User: What surface does the binder cover? The target is a HicB family antitoxin from a type II toxin-antitoxin system of a Poribacteria bacterium.

Target: MPEHKVENTQFQHATILDPVYEEPYIVHLKKEAAGWHGWIPQIPEVECTAKTKKELLNTLATRLREVLQAHEDAWDKQLESDIEAGKLEHLREDTRRAKGEYNRRI

Starting minibinder: MKKEKIRKVLMEFVEEAEEFPEDLGPKGSSKEELAKILKYSYLFRNAPESEKHILYKRLKKILKDGPESLLEFAKELLKEIEKAFIK

Here is the predicted structure of the unmutated complex.
């Protein structure tokens, strides 16, 4: 049995916010013999254990921001590479097309 | 720095798409919000499936929190994104 996968009747829910974008994430958490185990189902690599629920939620929020920051850094690096390779020309044309559709509606 | 370089390129796309630069809202940050929308739309289209949910959530949050004047423009971009997401 995966450590952070539990039958749904055996865990609780909470919500934390990413402090940068204020995006809400649902946390699944369960009481265990030695403390609390919790994770974010949408980003399962955000997972930890802690002695108290309060400590668990604080640690998950820190891990969430770290994981999101790593994704954001990687996306920026990929975007810079794509710009230098000339791969964003389709985005330019899509932008012009979307602007044309917007202008027709107002 | 690389973040500023990315921002400048996206801002050029925003400027080029408008025949007359309009204040897209009363806030004065409409161009930067459009640049964010373009950034995350591009990333969503090109991301591996495992990342698309995060990127879609980010894009919807930007649209929800942004000026309402951007909403119709963003809906056209979202049509393409949603097609690719549910394919």
């Amino acid at each position: 049995m995966p450590e952070h996968k539990v039958e749904n009747t055996q865990f609780q829910h909470a919500t934390i916010l990413d402090p940068v974008y204020e995006e809400p994430y649902i946390v699944h958490l369960k009481k265990e013999a030695a403390g609390w185990h919790g994770w974010i189902p949408q980003i399962p690599e955000v997972e930890c254990t802690a002695k108290t629920k309060k400590e668990l939620l604080n640690t998950l929020a820190t891990r969430l921001r770290e994981v999101l920051q790593a994704h954001e850094d990687a996306w920026d690096k990929q975007l810079e590479s794509d710009i230098e390779a000339g791969k964003l020309e389709h985005l330019r044309e899509d932008t012009r097309r979307a602007k044309g559709e917007y202008n027709r509606r107002i | 720095m690389k973040k500023e370089k990315i921002r400048k390129v996206l801002m050029e796309f925003v400027e080029e798409a408008e025949e007359f630069p309009e204040d897209l809202g009363p806030k004065g940050s409409s161009k930067e919000e459009l640049a964010k929308i373009l950034k995350y739309s591009y990333l969503f289209r090109n991301a591996p499936e495992s990342e698309k949910h995060i990127l879609y959530k980010r894009l919807k949050k930007i649209l929800k929190d942004g000026p309402e004047s951007l909403l119709e423009f963003a809906k056209e971009l979202l049509k393409e994104i949603e097609k690719a997401f549910i394919k």

Advisor: It covers a long helical stretch of the target, from R65 to R105, and a neighboring patch around Y21 to Y25 and Q42. Nonpolar side chains such as the target's W75, L79 and L91 lie among many charged ones. Every structure and binding outcome here is computed, with nothing measured.

User: Round 1 makes L38R/Y42K/F73Y/L77R in the binder. L38 touches target L91 and T95, while F73 and L77 meet target A98. Y42 lies against target L79, L88 and L91 and hydrogen-bonds to D82. What happens?

Advisor: The set is expected to reduce affinity sharply, and no reliable complex emerges. Three new positive charges at largely nonpolar contacts are a plausible cause.

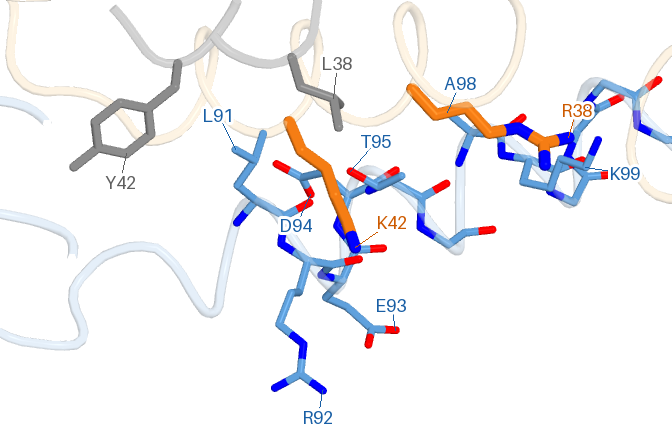
Y42K and L38R are laid onto the starting pose near target L91 and T95, with old side chains gray, new ones orange and target residues blue. These views use one predicted model apiece and draw its polar contacts as dashes; a bond that most other predictions lack is treated as absent in the text.

User: Round 2 is I6V/R58P/D65N/E72Y. I6 touches target D76, L79, E80 and I83. R58 forms salt bridges with target E23 and E72, the binder's E72 pairs with target R105, and D65 has no stable partner.

Advisor: This is computed to be very unfavorable. All those salt bridges disappear, V6 loses target D76, and P58 keeps only target Y21. Proline may also distort helix 3.

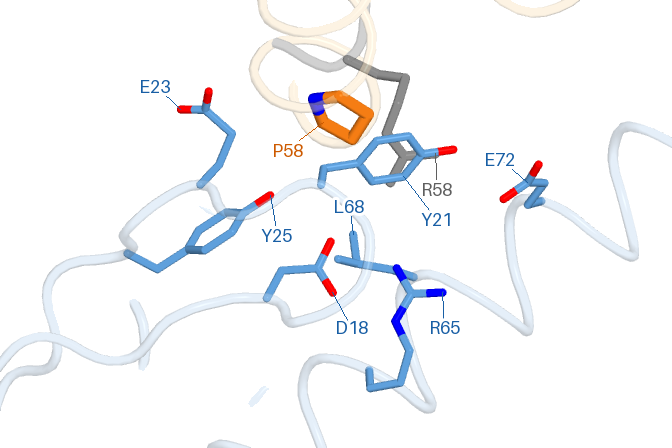
R58P is shown with target Y21, E23 and E72.

User: And round 3, Y42N/K57F/E76W? Besides the Y42 contacts, this involves K57's hydrogen bonds to target Q42 and the P24 backbone, and E76's salt bridge to target R105.

Advisor: It is predicted to be strongly deleterious, leaving the binder's placement uncertain. Asparagine probably cannot fill the tyrosine's space, and phenylalanine cannot make lysine's hydrogen bonds.

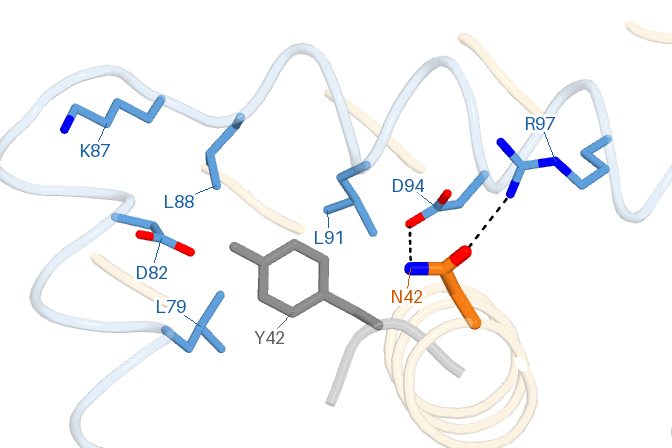
Y42N is shown with target L79, D82, L88 and L91.

User: Round 4 tries K5R/V9L/F13I/L38Q. K5 pairs with target E84, V9 touches target I83, F13 rests on target L88, L91 and R92, and L38 on L91 and T95.

Advisor: The prediction is neutral, so the starting sequence remains the working design. R5 adds a salt bridge to target E80, and Q38 hydrogen-bonds to target T95 and the L91 backbone. L9 keeps target I83, but I13 loses target L88. Gains and losses may cancel.

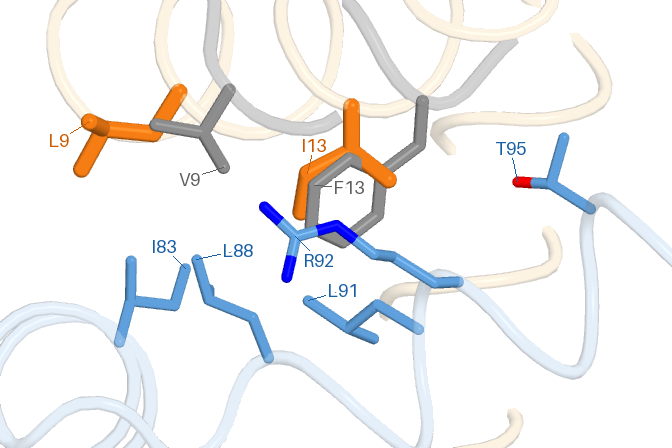
F13I and V9L are shown with target I83, L88, L91 and R92.

User: What about F13W/E18R/L55K in round 5? F13 sits by target L91, E18 grazes target K99, and L55 leans on target W75.

Advisor: A large drop in affinity is expected, with no dependable pose. Tryptophan may crowd its site, while lysine brings a charge to a nonpolar contact.

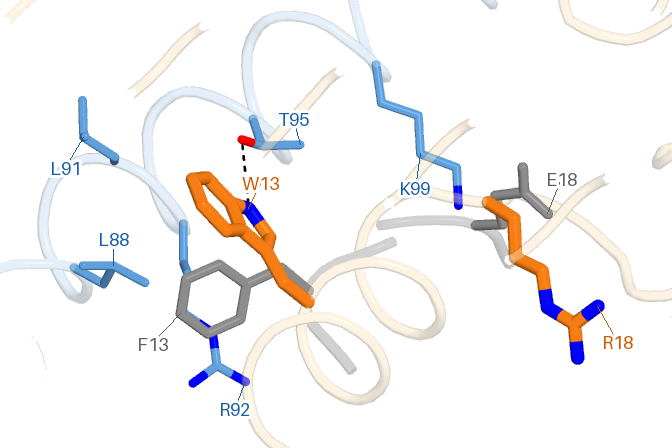
F13W and E18R are shown with target L88, L91, R92 and K99.

User: Round 6 is K3V/E18D/S69Q/E76A. K3 touches target D76, and E18 and S69 only brush target K99 and Y102. E76 pairs with target R105 but lies near the like charge of E101.

Advisor: This is predicted to be neutral and is not kept. V3, D18 and Q69 make little or no contact, while A76 still touches target A98 and E101. Losing a repulsion may offset losing the salt bridge.

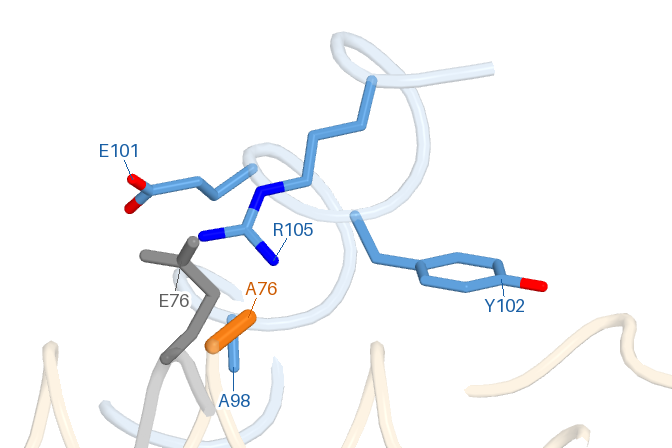
E76A is shown with target A98, E101 and R105.

User: In round 7, E16Q/F73L/L77E, E16 starts out paired with target R92 and R96. F73 touches target A98, K99 and Y102, and L77 touches A98.

Advisor: Computed affinity is essentially unchanged, and the working design stays. Q16 retains only target R92, L73 only target Y102, and E77 has no lasting partner. The contacts do not explain why these losses cost so little.

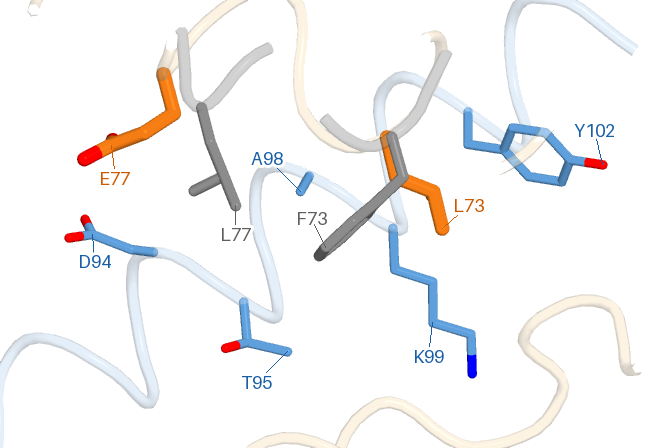
F73L and L77E are shown with target A98, K99 and Y102.

User: Round 8 combines L10A/Y40H/Y42R/E51R. L10 grazes target L88, and Y42 bonds to target D82. Y40 and E51 both meet target W75, and also target Y21 and H71, respectively.

Advisor: The combination is computed to be highly unfavorable and gives no trustworthy arrangement. Arginine could in principle pair with target D82, but probably suits the surrounding leucines poorly.

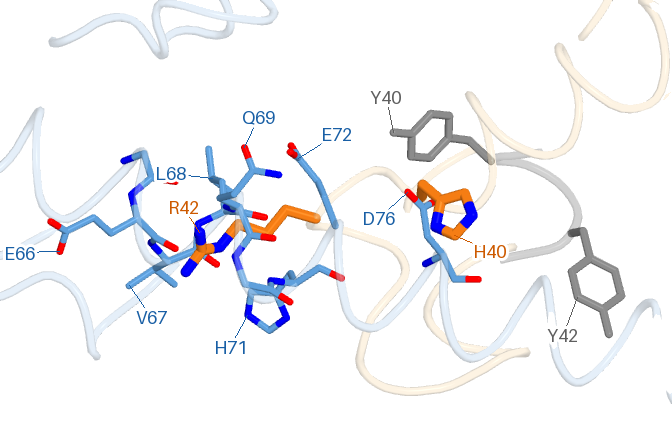
Y42R and Y40H are laid onto the earlier pose, with target L68, H71, E72 and D76 drawn.

User: How does round 9, Y42K/R58H/L77K, fare? These residues contact the target's leucine cluster, its E23 and E72, and its A98, respectively.

Advisor: It is expected to reduce affinity greatly, again without a settled pose. Losing Y42 is a recurring suspect, though shorter, mostly neutral histidine is also unlikely to preserve R58's salt bridges.

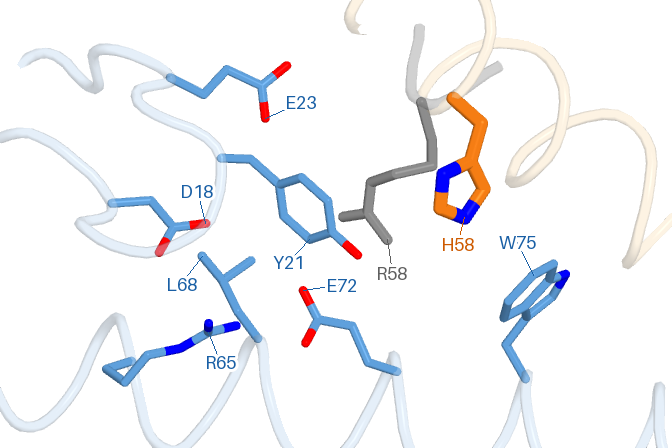
R58H is shown with target Y21, E23 and E72.

User: Round 10 is I6P/E16M/E51R/E76Q. I6 lies along target D76 to I83, E51 hydrogen-bonds to target W75, and E16 and E76 pair with target arginines.

Advisor: The predicted effect is deleterious. P6 keeps only target D76, and R51 loses the bond to target W75. M16 gains target L88 and L91, but neither it nor Q76 can form salt bridges. Proline may also unsettle helix 1.

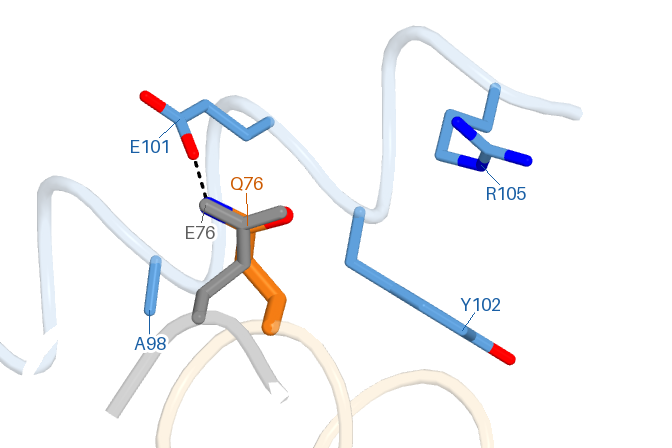
E76Q is shown with target A98, E101 and R105.

User: Round 11 brings F13Q/E51F/K57I. F13 covers target L88 and L91, while E51 and K57 hydrogen-bond to target W75 and Q42, respectively.

Advisor: This is predicted to be severely deleterious, and no convincing complex forms. A nonpolar contact turns polar and two hydrogen-bonding side chains turn nonpolar, so any of them could be mismatched.

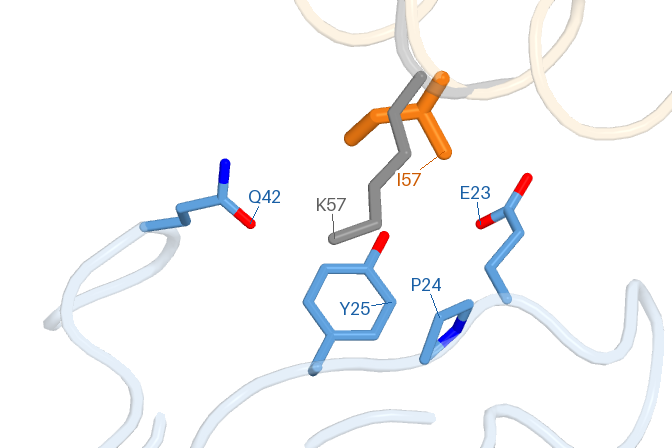
K57I is laid onto the earlier pose beside target P24, Y25 and Q42.

User: And I6V/E18H/E51R in round 12? I6 spans target D76 to I83, E18 skims target K99, and E51 meets target H71 and W75.

Advisor: It is computed to be unfavorable. V6 loses target D76 and I83, and H18 makes no stable contact. R51 bonds to target H71 and E45 but gives up W75. The new bonds apparently do not repay the losses.

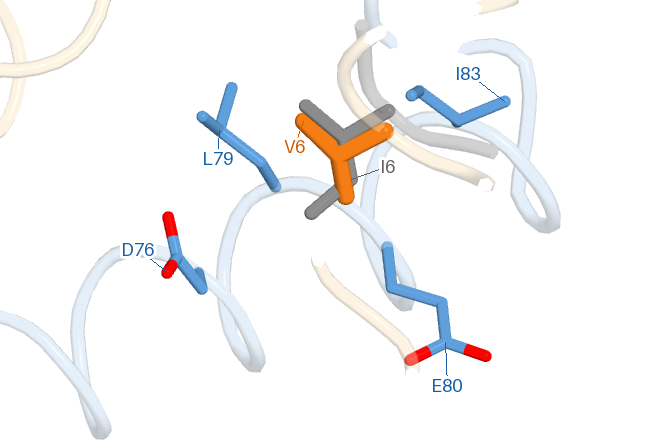
I6V is shown with target D76, L79, E80 and I83.

User: Round 13 is K2R/F73Y/E76I. K2 touches target E80, F73 lies on target A98, K99 and Y102, and E76 sits by target E101 and R105.

Advisor: These substitutions are expected to enhance affinity, and all three enter the working design. R2 forms a salt bridge with target E80 and reaches D76 and K77. Y73 adds a hydrogen bond to the target's T95 backbone. I76 nestles against target A98, E101, Y102 and R105, plausibly trading charge repulsion for packing. No single substitution can claim the gain.

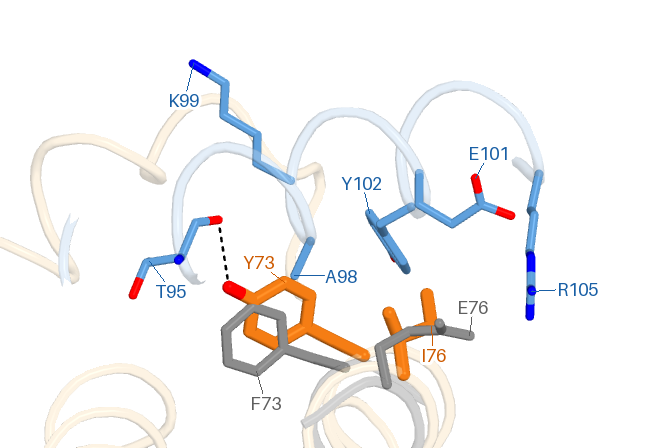
E76I and F73Y are shown with target T95, A98, E101, Y102 and R105.

User: Round 14 adds M1S/F13I/F20G/A47S. F13 touches target L88, L91 and R92, F20 touches target K99 and N103, and M1 and A47 have no regular partners.

Advisor: The set is predicted to be beneficial and is carried forward. I13 exchanges target L88 for T95, S47 grazes target W75, and S1 and G20 have no partners. The binder's E19 and D23 now hydrogen-bond to target N103, and D23 pairs with target K99, although Y73 loses its backbone bond. Glycine may let the loop settle differently. F13I also appears in neutral round 4, so it may simply be tolerated.

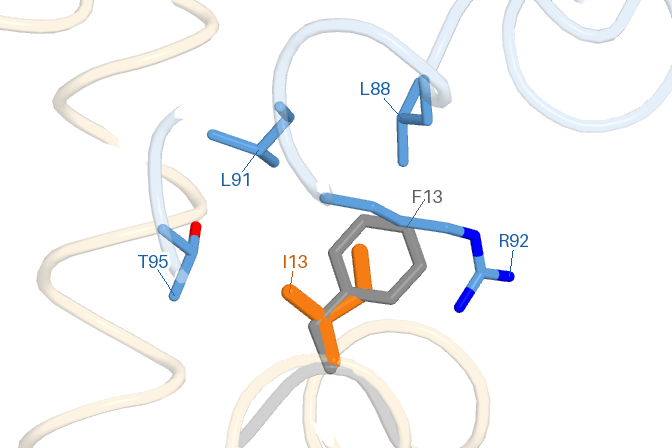
F13I is shown with target L88, L91, R92 and T95.

User: Round 15 tries P26V/I76S/L77T. P26 rests on target Y102, I76 spans target A98 to R105, and L77 touches A98.

Advisor: Against the updated working design, this is expected to reduce affinity. V26 and T77 lose contact, S76 has only a hydrogen bond to target E101, and the loop's bonds to target N103 vanish. Thinner packing around target A98 and Y102 is a likely reason.

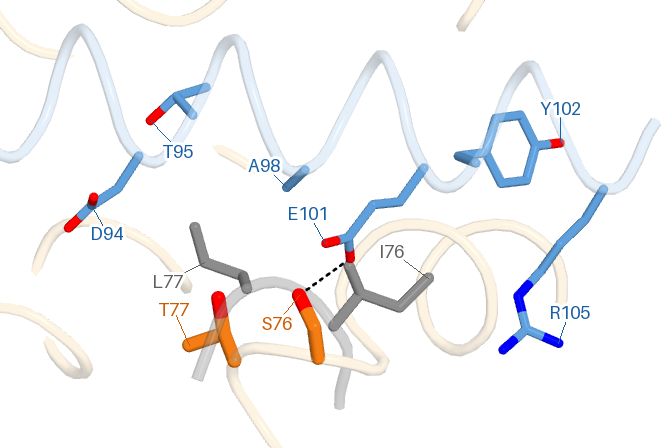
I76S and L77T are shown with target A98, E101, Y102 and R105.

User: Round 16 is P21L/L55I/K61Y. P21 has no consistent partner, L55 touches target W75, and K61 lies against target E22 and E23.

Advisor: The computed result is unfavorable. L21 makes no contact, I55 keeps target W75, and Y61 loses target E22. The binder's A17 and E19 also lose contacts. Removing a positive charge beside two glutamates, or reshaping the loop, could be responsible.

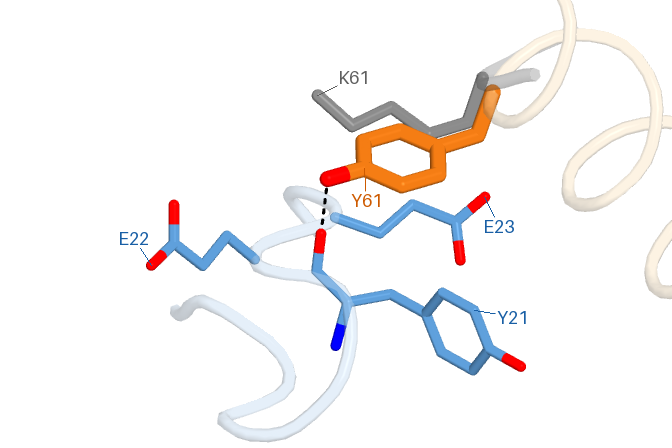
K61Y is shown with target Y21, E22 and E23.

User: Which design comes out best, and what does this target want?

Advisor: The best is the round 14 design, carrying M1S/K2R/F13I/F20G/A47S/F73Y/E76I. It has a confidently modelled interface and is predicted to be far better than the start.

Final sequence: SRKEKIRKVLMEIVEEAEEGPEDLGPKGSSKEELAKILKYSYLFRNSPESEKHILYKRLKKILKDGPESLLEYAKILLKEIEKAFIK

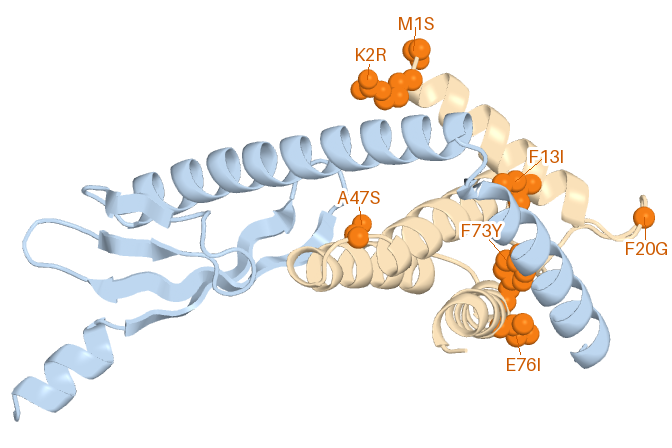
The final complex has the target in pale blue, the binder in pale orange and the substituted side chains as orange spheres.

The predictions favor a nonpolar center with matched polar groups around it, though substitutions always come in sets, so each position's role is inferred. The binder's Y42 covers target leucines while bonding to D82, and every variant replacing it loses a reliable pose. Isoleucine suits binder position 6, phenylalanine or isoleucine suits 13, and leucine at 55 covers target W75. Tyrosine at 73 and isoleucine at 76 fit the target's A98 to Y102 surface.

For polar contacts, the predictions favor binder R2, R58 and K61 beside target acids, K57 bonding to target Q42, and E51 bonding to target H71 and W75. They argue against prolines in the contacting helices, positive charges on the nonpolar center, and tryptophan or glutamine at binder position 13.